Researcher: The target is Universal stress protein: MYDRILLPTDGSGPSEAARDHAIGLAAAYDATLHAIYVVDDDALRAARIDSDVVVEGFETEGESLLDEVAASAAGASVDCETAVLHGHPHEVITEYAADNDVDLIVMGTHGRHGVSRFLLGSVTERVVRTSDVPVLTVRSEDADIEDDAEDV

The starting binder is: GPYIDIRDLSGEPVELPEEIRRRVLDMLAGIVGAMGTPADAAALRYHVENAETSTIPITRSVLNLLKDFEVWFPYKDKDGNDQYMRITFTDPDQ

A model of the two together, with the target as the first chain:
């Protein structure tokens, strides 16, 4: 049914849960997984981070995260293509999906345990609003920075 | 029992035009067929095809396959405008 699944990743807890489910779906569909990491140059520039060394550091982090995704996909016998890209994350994600004939986007979301409301991260919300293909958002118990350790 | 709940971005119920029902079915049945059994997919097809509201009953077996996901489904309405729906999988007993 689905041939190409896109997984945008940023290494966060929600992104890690989305990765695990995206790999499972790709295995079940016999689909190719596309995993991408987006360096938001404009956000760095707005934060007055204009050093090539810092930008290169984010690229290296992205490559390392994508290597982990590819290794996990290989462990599940899932074909995986990876890319480190630059630009506004929601634009890069939707453009990549169009350019590569992606059938499904799998992303994490900020779910709150025990509270029912619409909670999307800003990138996820913009992708949902602009995507031409379905977006699967994955609730994560592991997005628990606010659940267990820091919640009062 | 367990059900599929379909809302627009404002949280209001969405009526399922026949074309949109079929696209939702194809997507969800694909997930269920890939991760579950043919019986799970058949049960889902029956309930989605016969649904008249944005609340569609499902079996617990189907719920267990879908419970970690929420689906954001783009479609064009009959006037050609871009629309979006949020599809969630609910267990009222939990």
């Amino acid at each position: 049914m689905y041939d190409r699944i896109l997984l945008p990743t940023d290494g966060s807890g929600p992104s890690e849960a989305a990765r695990d489910h995206a790999i499972g779906l790709a295995a079940a569909y016999d689909a190719t997984l596309h995993a991408i990491y987006v360096v938001d140059d404009d956000a760095l520039r707005a934060a007055r981070i204009d050093s090539d060394v810092v930008v290169e550091g984010f690229e290296t982090e992205g490559e390392s995260l994508l290597d982990e995704v590819a290794a996990s996909a290989a462990g599940a016998s899932v074909d995986c293509e990876t890319a480190v890209l630059h630009g506004h994350p929601h634009e890069v994600i939707t453009e990549y999906a169009a350019d590569n004939d992606v059938d499904l986007i799998v992303m994490g979301t900020h779910g709150r345990h025990g509270v029912s409301r619409f909670l999307l991260g800003s990138v996820t919300e913009r992708v949902v609003r602009t995507s031409d293909v379905p977006v699967l958002t994955v609730r994560s118990e592991d997005a628990d920075i606010e659940d267990d350790a820091e919640d009062v | 029992g367990p059900y599929i709940d379909i809302r627009d971005l404002s949280g209001e119920p969405v009526e399922l035009p026949e074309e949109i029902r079929r696209r939702v079915l194809d997507m969800l049945a694909g997930i269920v067929g890939a991760m579950g059994t043919p019986a799970d997919a058949a049960a889902l097809r029956y309930h989605v095809e016969n649904a008249e509201t944005s609340t569609i009953p499902i079996t617990r077996s189907v719920l267990n396959l879908l419970k970690d996901f929420e689906v954001w489904f783009p479609y064009k309405d009959k006037d050609g405008n871009d629309q979006y729906m949020r599809i969630t999988f609910t267990d009222p007993d939990q």

Modeller: Every structure and binding outcome here comes from a computed prediction of the interface, not from measurement.

Researcher: The first trial is F69Q, in binder strand 3, where the phenylalanine rests against target H21, L136 and V138. What happens?

Modeller: Predicted binding is about the same, so the starting design remains the template, the best so far. Glutamine loses V138 but keeps the other two contacts and hydrogen-bonds to H21, which may compensate.

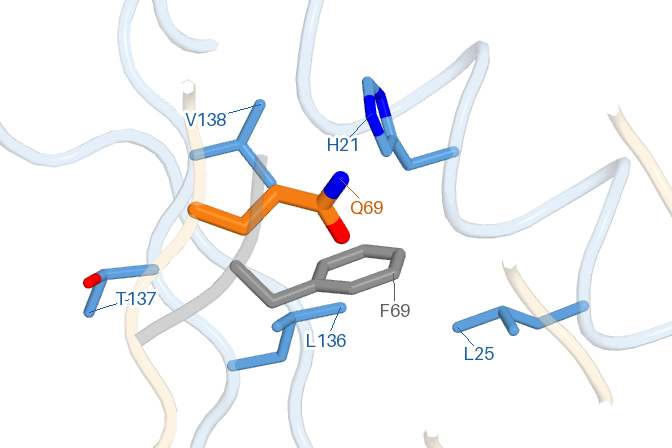
F69Q near target H21, L136 and V138, with the old side chain gray, the new one orange and target residues blue. The close-ups each come from a single predicted structure, whose polar contacts are dashed; some don't hold up in repeat predictions, and the text doesn't count them.

Researcher: What about A34I with W72M? A34, in binder helix 1, touches target A28. W72, in strand 3, lies against target L120, V128, V135 and T137, hydrogen-bonding to T137.

Modeller: The pair ranks worse. I34 still touches A28, while M72 keeps only V128 and a backbone hydrogen bond to V135. Losing the broad ring may be the cost, though this trial cannot separate the swaps.

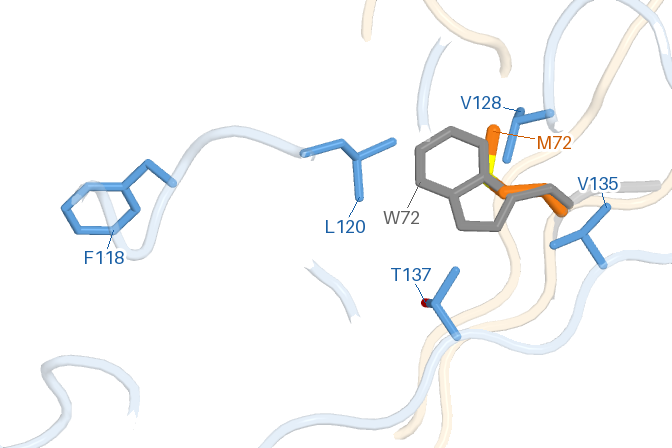
W72M with target L120, V128, V135 and T137.

Researcher: In binder strand 4, Y84 contacts target V128 and R129 and hydrogen-bonds to the R129 backbone. How does Y84T fare?

Modeller: It ranks far better and becomes the template. Threonine only grazes those residues, and binder A34 loses target A28. The contacts do not explain the gain.

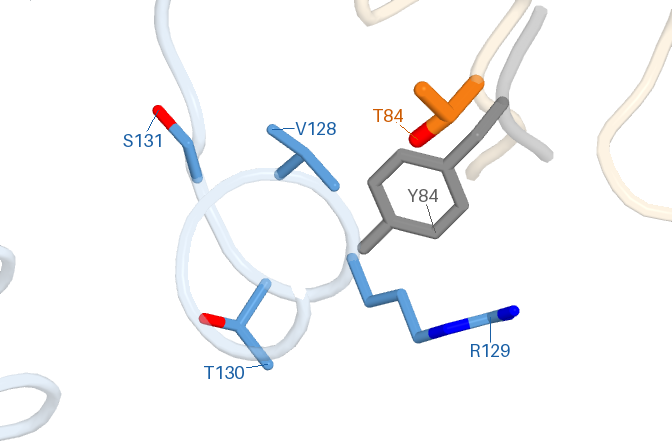
Y84T beside target V128 and R129.

Researcher: P74, in binder strand 3, sits against target D132, V133 and P134. What does P74K do?

Modeller: Predicted binding is essentially unchanged. Lysine touches target T130 and forms a salt bridge with D132, perhaps an even trade for the proline's packing. The template keeps proline.

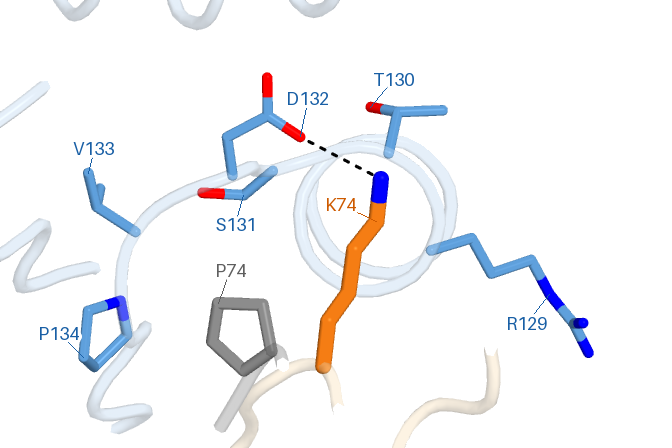
P74K with target T130, D132, V133 and P134.

Researcher: Suppose F69E and P74T come together, replacing the ring on target H21, L136 and V138 and the proline on the target's D132 loop?

Modeller: The predicted effect is strongly negative, and the binder cannot be placed reliably, so the new contacts are unknown. A charge beside nonpolar L136 and V138 could be costly, but T74 may contribute too.

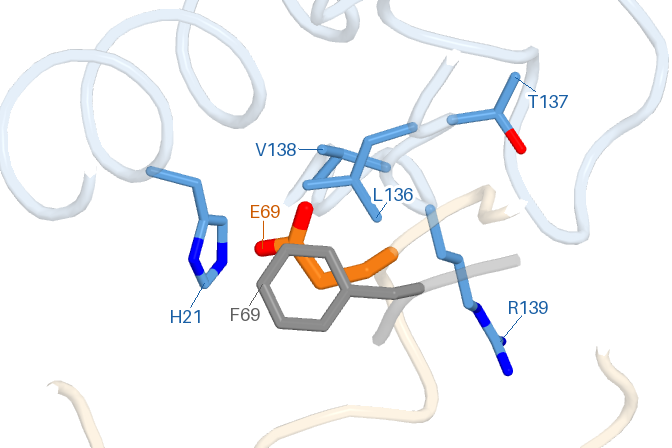
F69E laid onto the earlier design's pose, near target H21, L136 and V138.

Researcher: In this template, binder W72 covers target V128, V135 and T137. What follows from W72K?

Modeller: The variant is predicted to bind far more weakly. Lysine retains V128 and the backbone bond to V135 but loses T137 entirely. A slender, charged chain is probably a poor cover for this largely nonpolar patch.

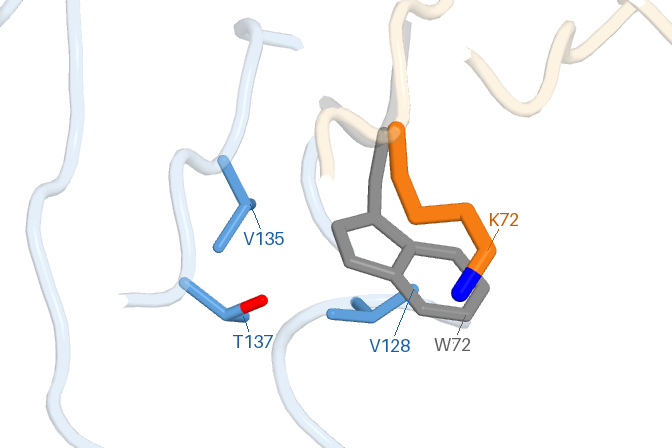
W72K against target V128, V135 and T137.

Researcher: E70, also in binder strand 3, hydrogen-bonds to target T137 through its backbone. Does reversing its charge with E70K matter?

Modeller: It ranks about level with the template. The bonds to T137 persist, as one might expect when the main chain makes them.

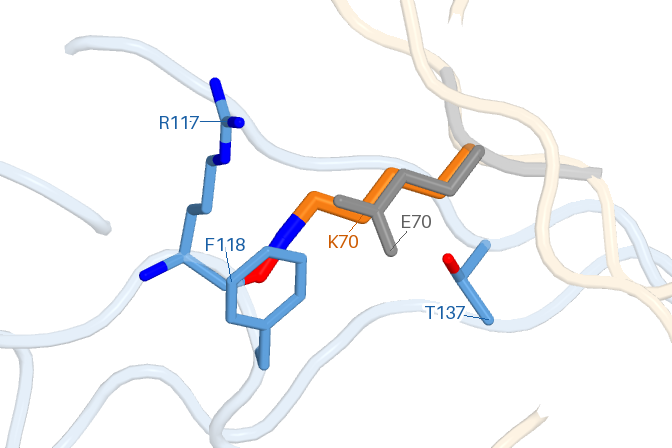
E70K near target R117, F118 and T137.

Researcher: And W72L, which puts an aliphatic side chain where the ring meets target V128, V135 and T137?

Modeller: That is predicted to impair binding severely. Leucine keeps only the contacts that lysine keeps. Hydrophobicity alone seems insufficient, and the ring's shape and reach toward T137 probably matter.

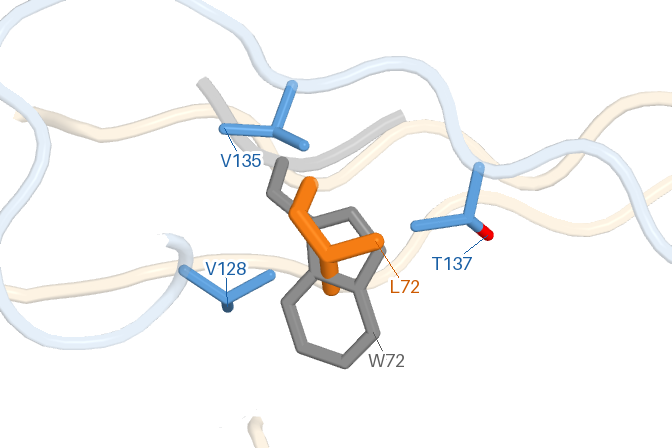
W72L with target V128, V135 and T137.

Researcher: E70D shortens the binder residue whose backbone pairs with target T137. What is the effect?

Modeller: The predicted effect is neutral, so E70 stays. Aspartate keeps the backbone pairing and gains a salt bridge to target R139. The other bond to T137 goes, as does binder I31's contact with target L136, possibly offsetting that gain.

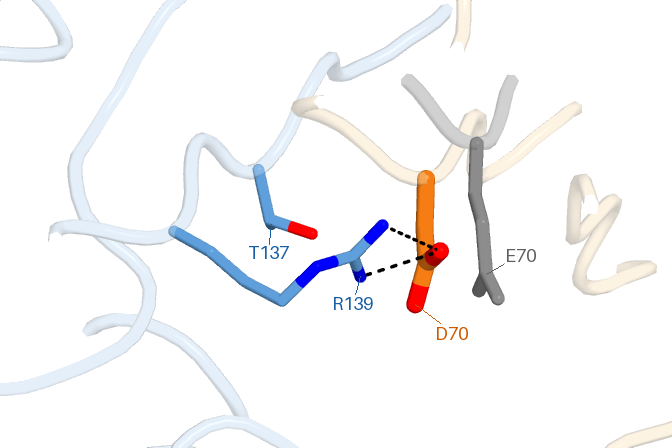
E70D beside target T137 and R139.

Researcher: M35, in binder helix 1, only brushes target H21. How does M35L compare?

Modeller: It ranks about the same. Leucine makes no lasting contact with the target, suggesting that this position contributes little in this template.

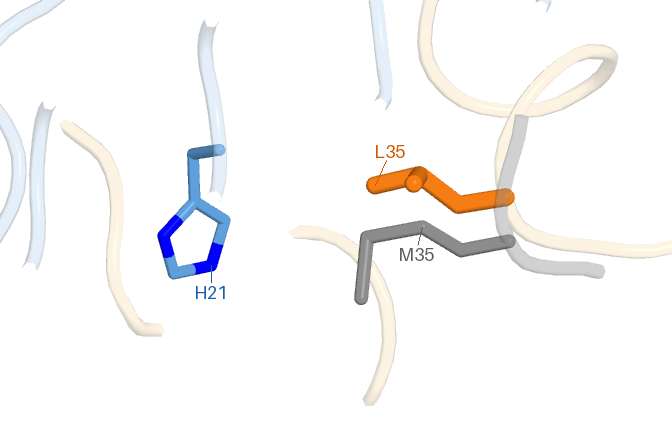
M35L near target H21.

Researcher: What does W72M do alone, replacing the tryptophan on target V128, V135 and T137?

Modeller: Predicted binding is reduced. Methionine holds V128 and the V135 backbone bond but loses T137, so this swap could account for the earlier result with A34I. Being both flexible and nonpolar may make it less costly than leucine or lysine, although their contacts look alike.

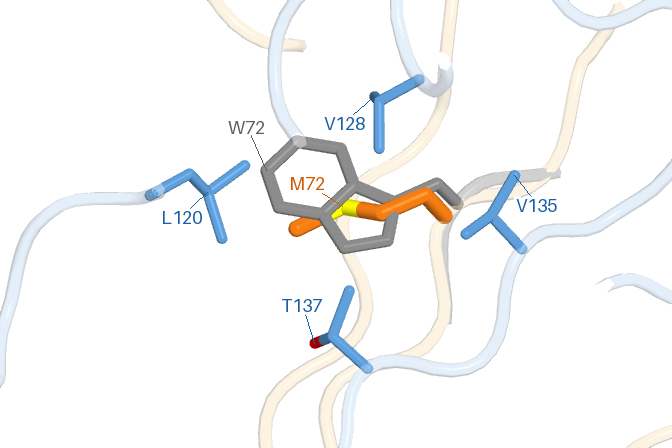
W72M among target L120, V128, V135 and T137.

Researcher: Take G30F with W72F. G30, in binder helix 1, scarcely reaches target Y29, while W72 spans target V128, V135 and T137.

Modeller: Together they are predicted to improve binding, and both enter the template. F30 nestles against target Y2, L25 and Y29, and the backbones of binder F30 and A34 hydrogen-bond to Y29, though binder I31 loses L25. F72 contacts target L120, V128 and T137 and keeps the V135 backbone bond. Plausibly one ring fills unused space while the other preserves aromatic coverage, but neither swap is isolated.

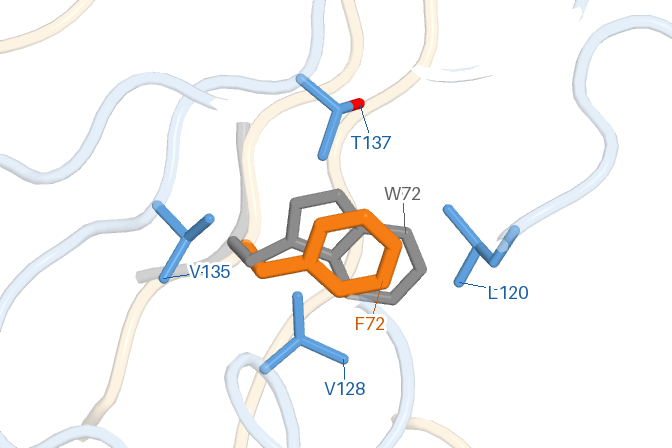
W72F with target L120, V128, V135 and T137.

Researcher: Binder F69 still lies on target H21, L136 and V138. What about F69I?

Modeller: It ranks worse. Isoleucine keeps H21 and L136 but loses V138. Glutamine loses V138 too without a penalty in the starting design, so the difference may be that isoleucine offers no compensating hydrogen bond to H21.

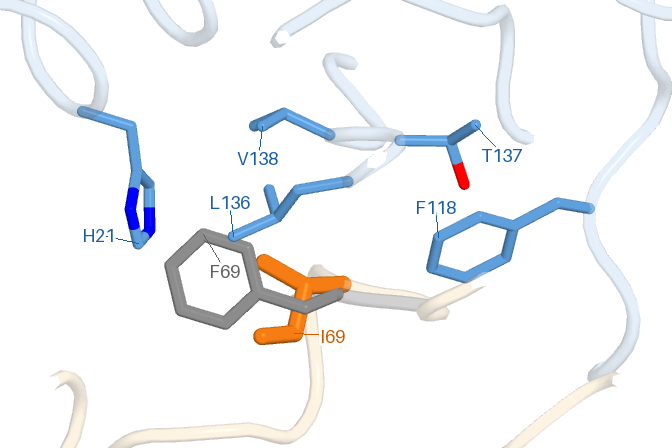
F69I near target H21, L136 and V138.

Researcher: How do E70D and F72V fare together? Binder E70 pairs with the target's T137 backbone, and F72 covers target L120, V128 and T137.

Modeller: Predicted binding is greatly reduced. D70 again forms a salt bridge with target R139, but V72 loses L120 and T137. Since E70D alone is neutral in an earlier template, the small valine is the likelier cause.

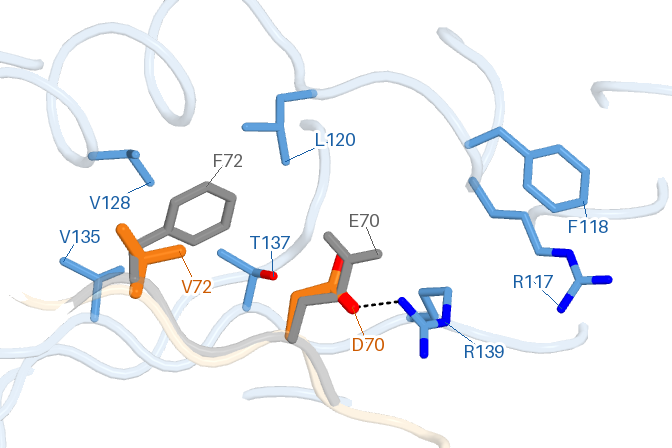
E70D and F72V with target L120, V128, T137 and R139.

Researcher: Consider F30V with F89M. Binder F30 touches target Y2, L25 and Y29, while F89, in binder strand 4, has no stable target contact.

Modeller: This variant ranks far worse. V30 touches only Y29 and loses its backbone bond there, and M89 also makes no consistent contact. Reduced packing at position 30 is a plausible cause, but F89M might disturb the binder's own fold.

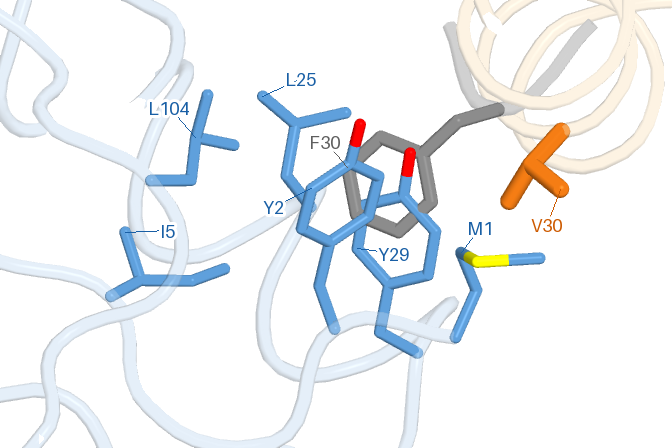
F30V among target Y2, L25 and Y29.

Researcher: D68, in a binder loop, pairs backbone to backbone with target R139 and lies near the like charge of target E141. What does D68H change?

Modeller: Predicted binding holds roughly steady, and the template keeps D68. Histidine preserves the backbone bond and removes the like-charge pairing, which suggests that any repulsion there is minor.

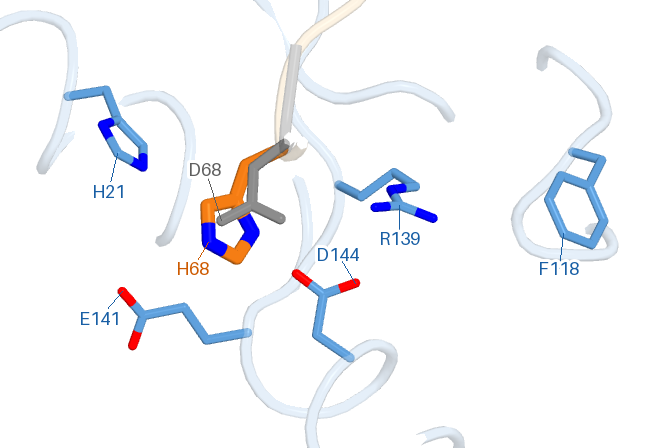
D68H near target R139 and E141.

Researcher: And E70R, at the binder position whose backbone bonds to target T137?

Modeller: There is no appreciable change in rank. Arginine keeps those bonds. With lysine and aspartate also tolerated, this position appears to work through its main chain.

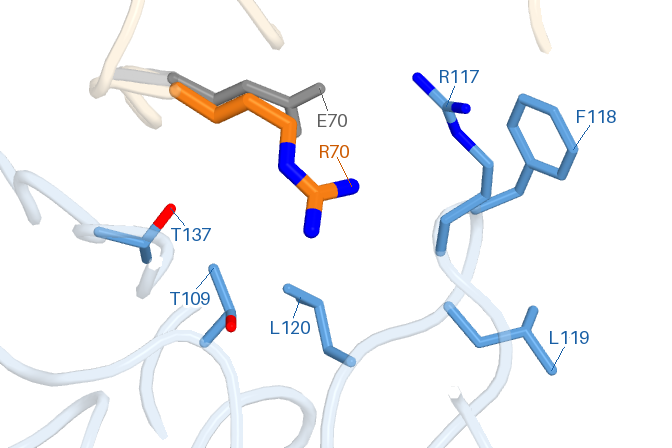
E70R with target R117, F118 and T137.

Researcher: F73, in binder strand 3, leans on target P134. How does F73M do?

Modeller: It is predicted to bind more tightly and becomes the template. Methionine touches the same P134. Its flexible chain may fit more comfortably, but the contacts alone do not show why.

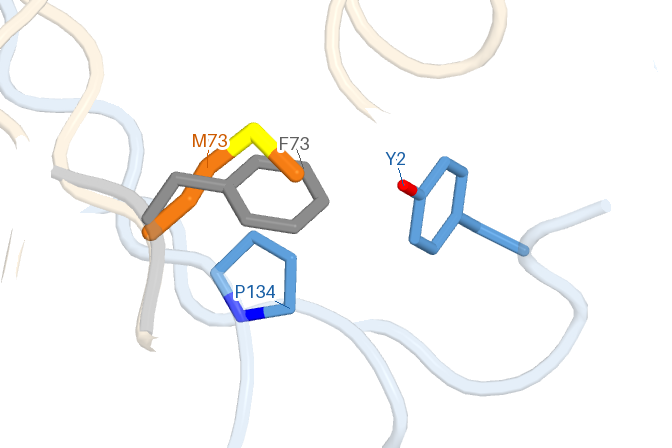
F73M beside target Y2 and P134.

Researcher: Which design is best overall?

Modeller: The one carrying G30F, W72F, F73M and Y84T. It ranks far better than the start and has a confidently predicted interface: GPYIDIRDLSGEPVELPEEIRRRVLDMLAFIVGAMGTPADAAALRYHVENAETSTIPITRSVLNLLKDFEVFMPYKDKDGNDQTMRITFTDPDQ

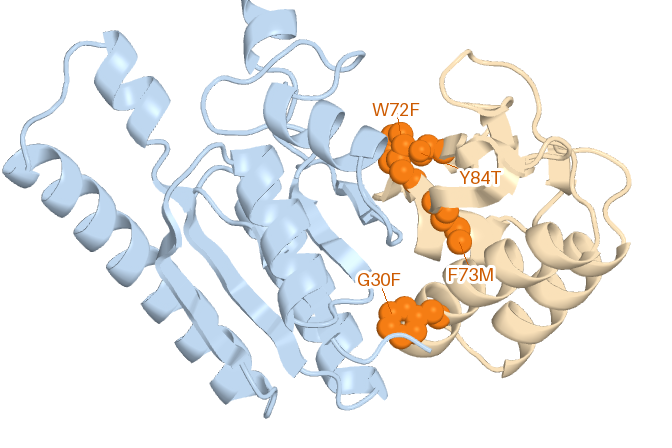
The final complex, with the target pale blue, the binder pale orange and side chains that differ from the start as orange spheres.

Researcher: What does this target want from a binder?

Modeller: The predictions favor a strand and its adjoining loop running along the target, with binder positions 68, 70 and 72 making backbone bonds to target R139, T137 and V135. The side chains tried at 68 and 70 matter little, and added salt bridges at 70 or 74 bring no net predicted gain.

They also favor aromatic rings at 72, over target L120, V128 and T137, and at 69, against target H21, L136 and V138, although glutamine is tolerated at 69. On helix 1, phenylalanine at 30 appears to suit the target patch around Y2, L25 and Y29, with binder M27 and I31 adding nonpolar contacts. Methionine is preferred to phenylalanine at 73, and threonine to tyrosine at 84, so a ring does not help everywhere.

The predictions argue against the nonaromatic residues tried at 72 and against isoleucine at 69. Glutamate at 69 and valine at 30 also look best avoided, though that evidence comes only from paired swaps.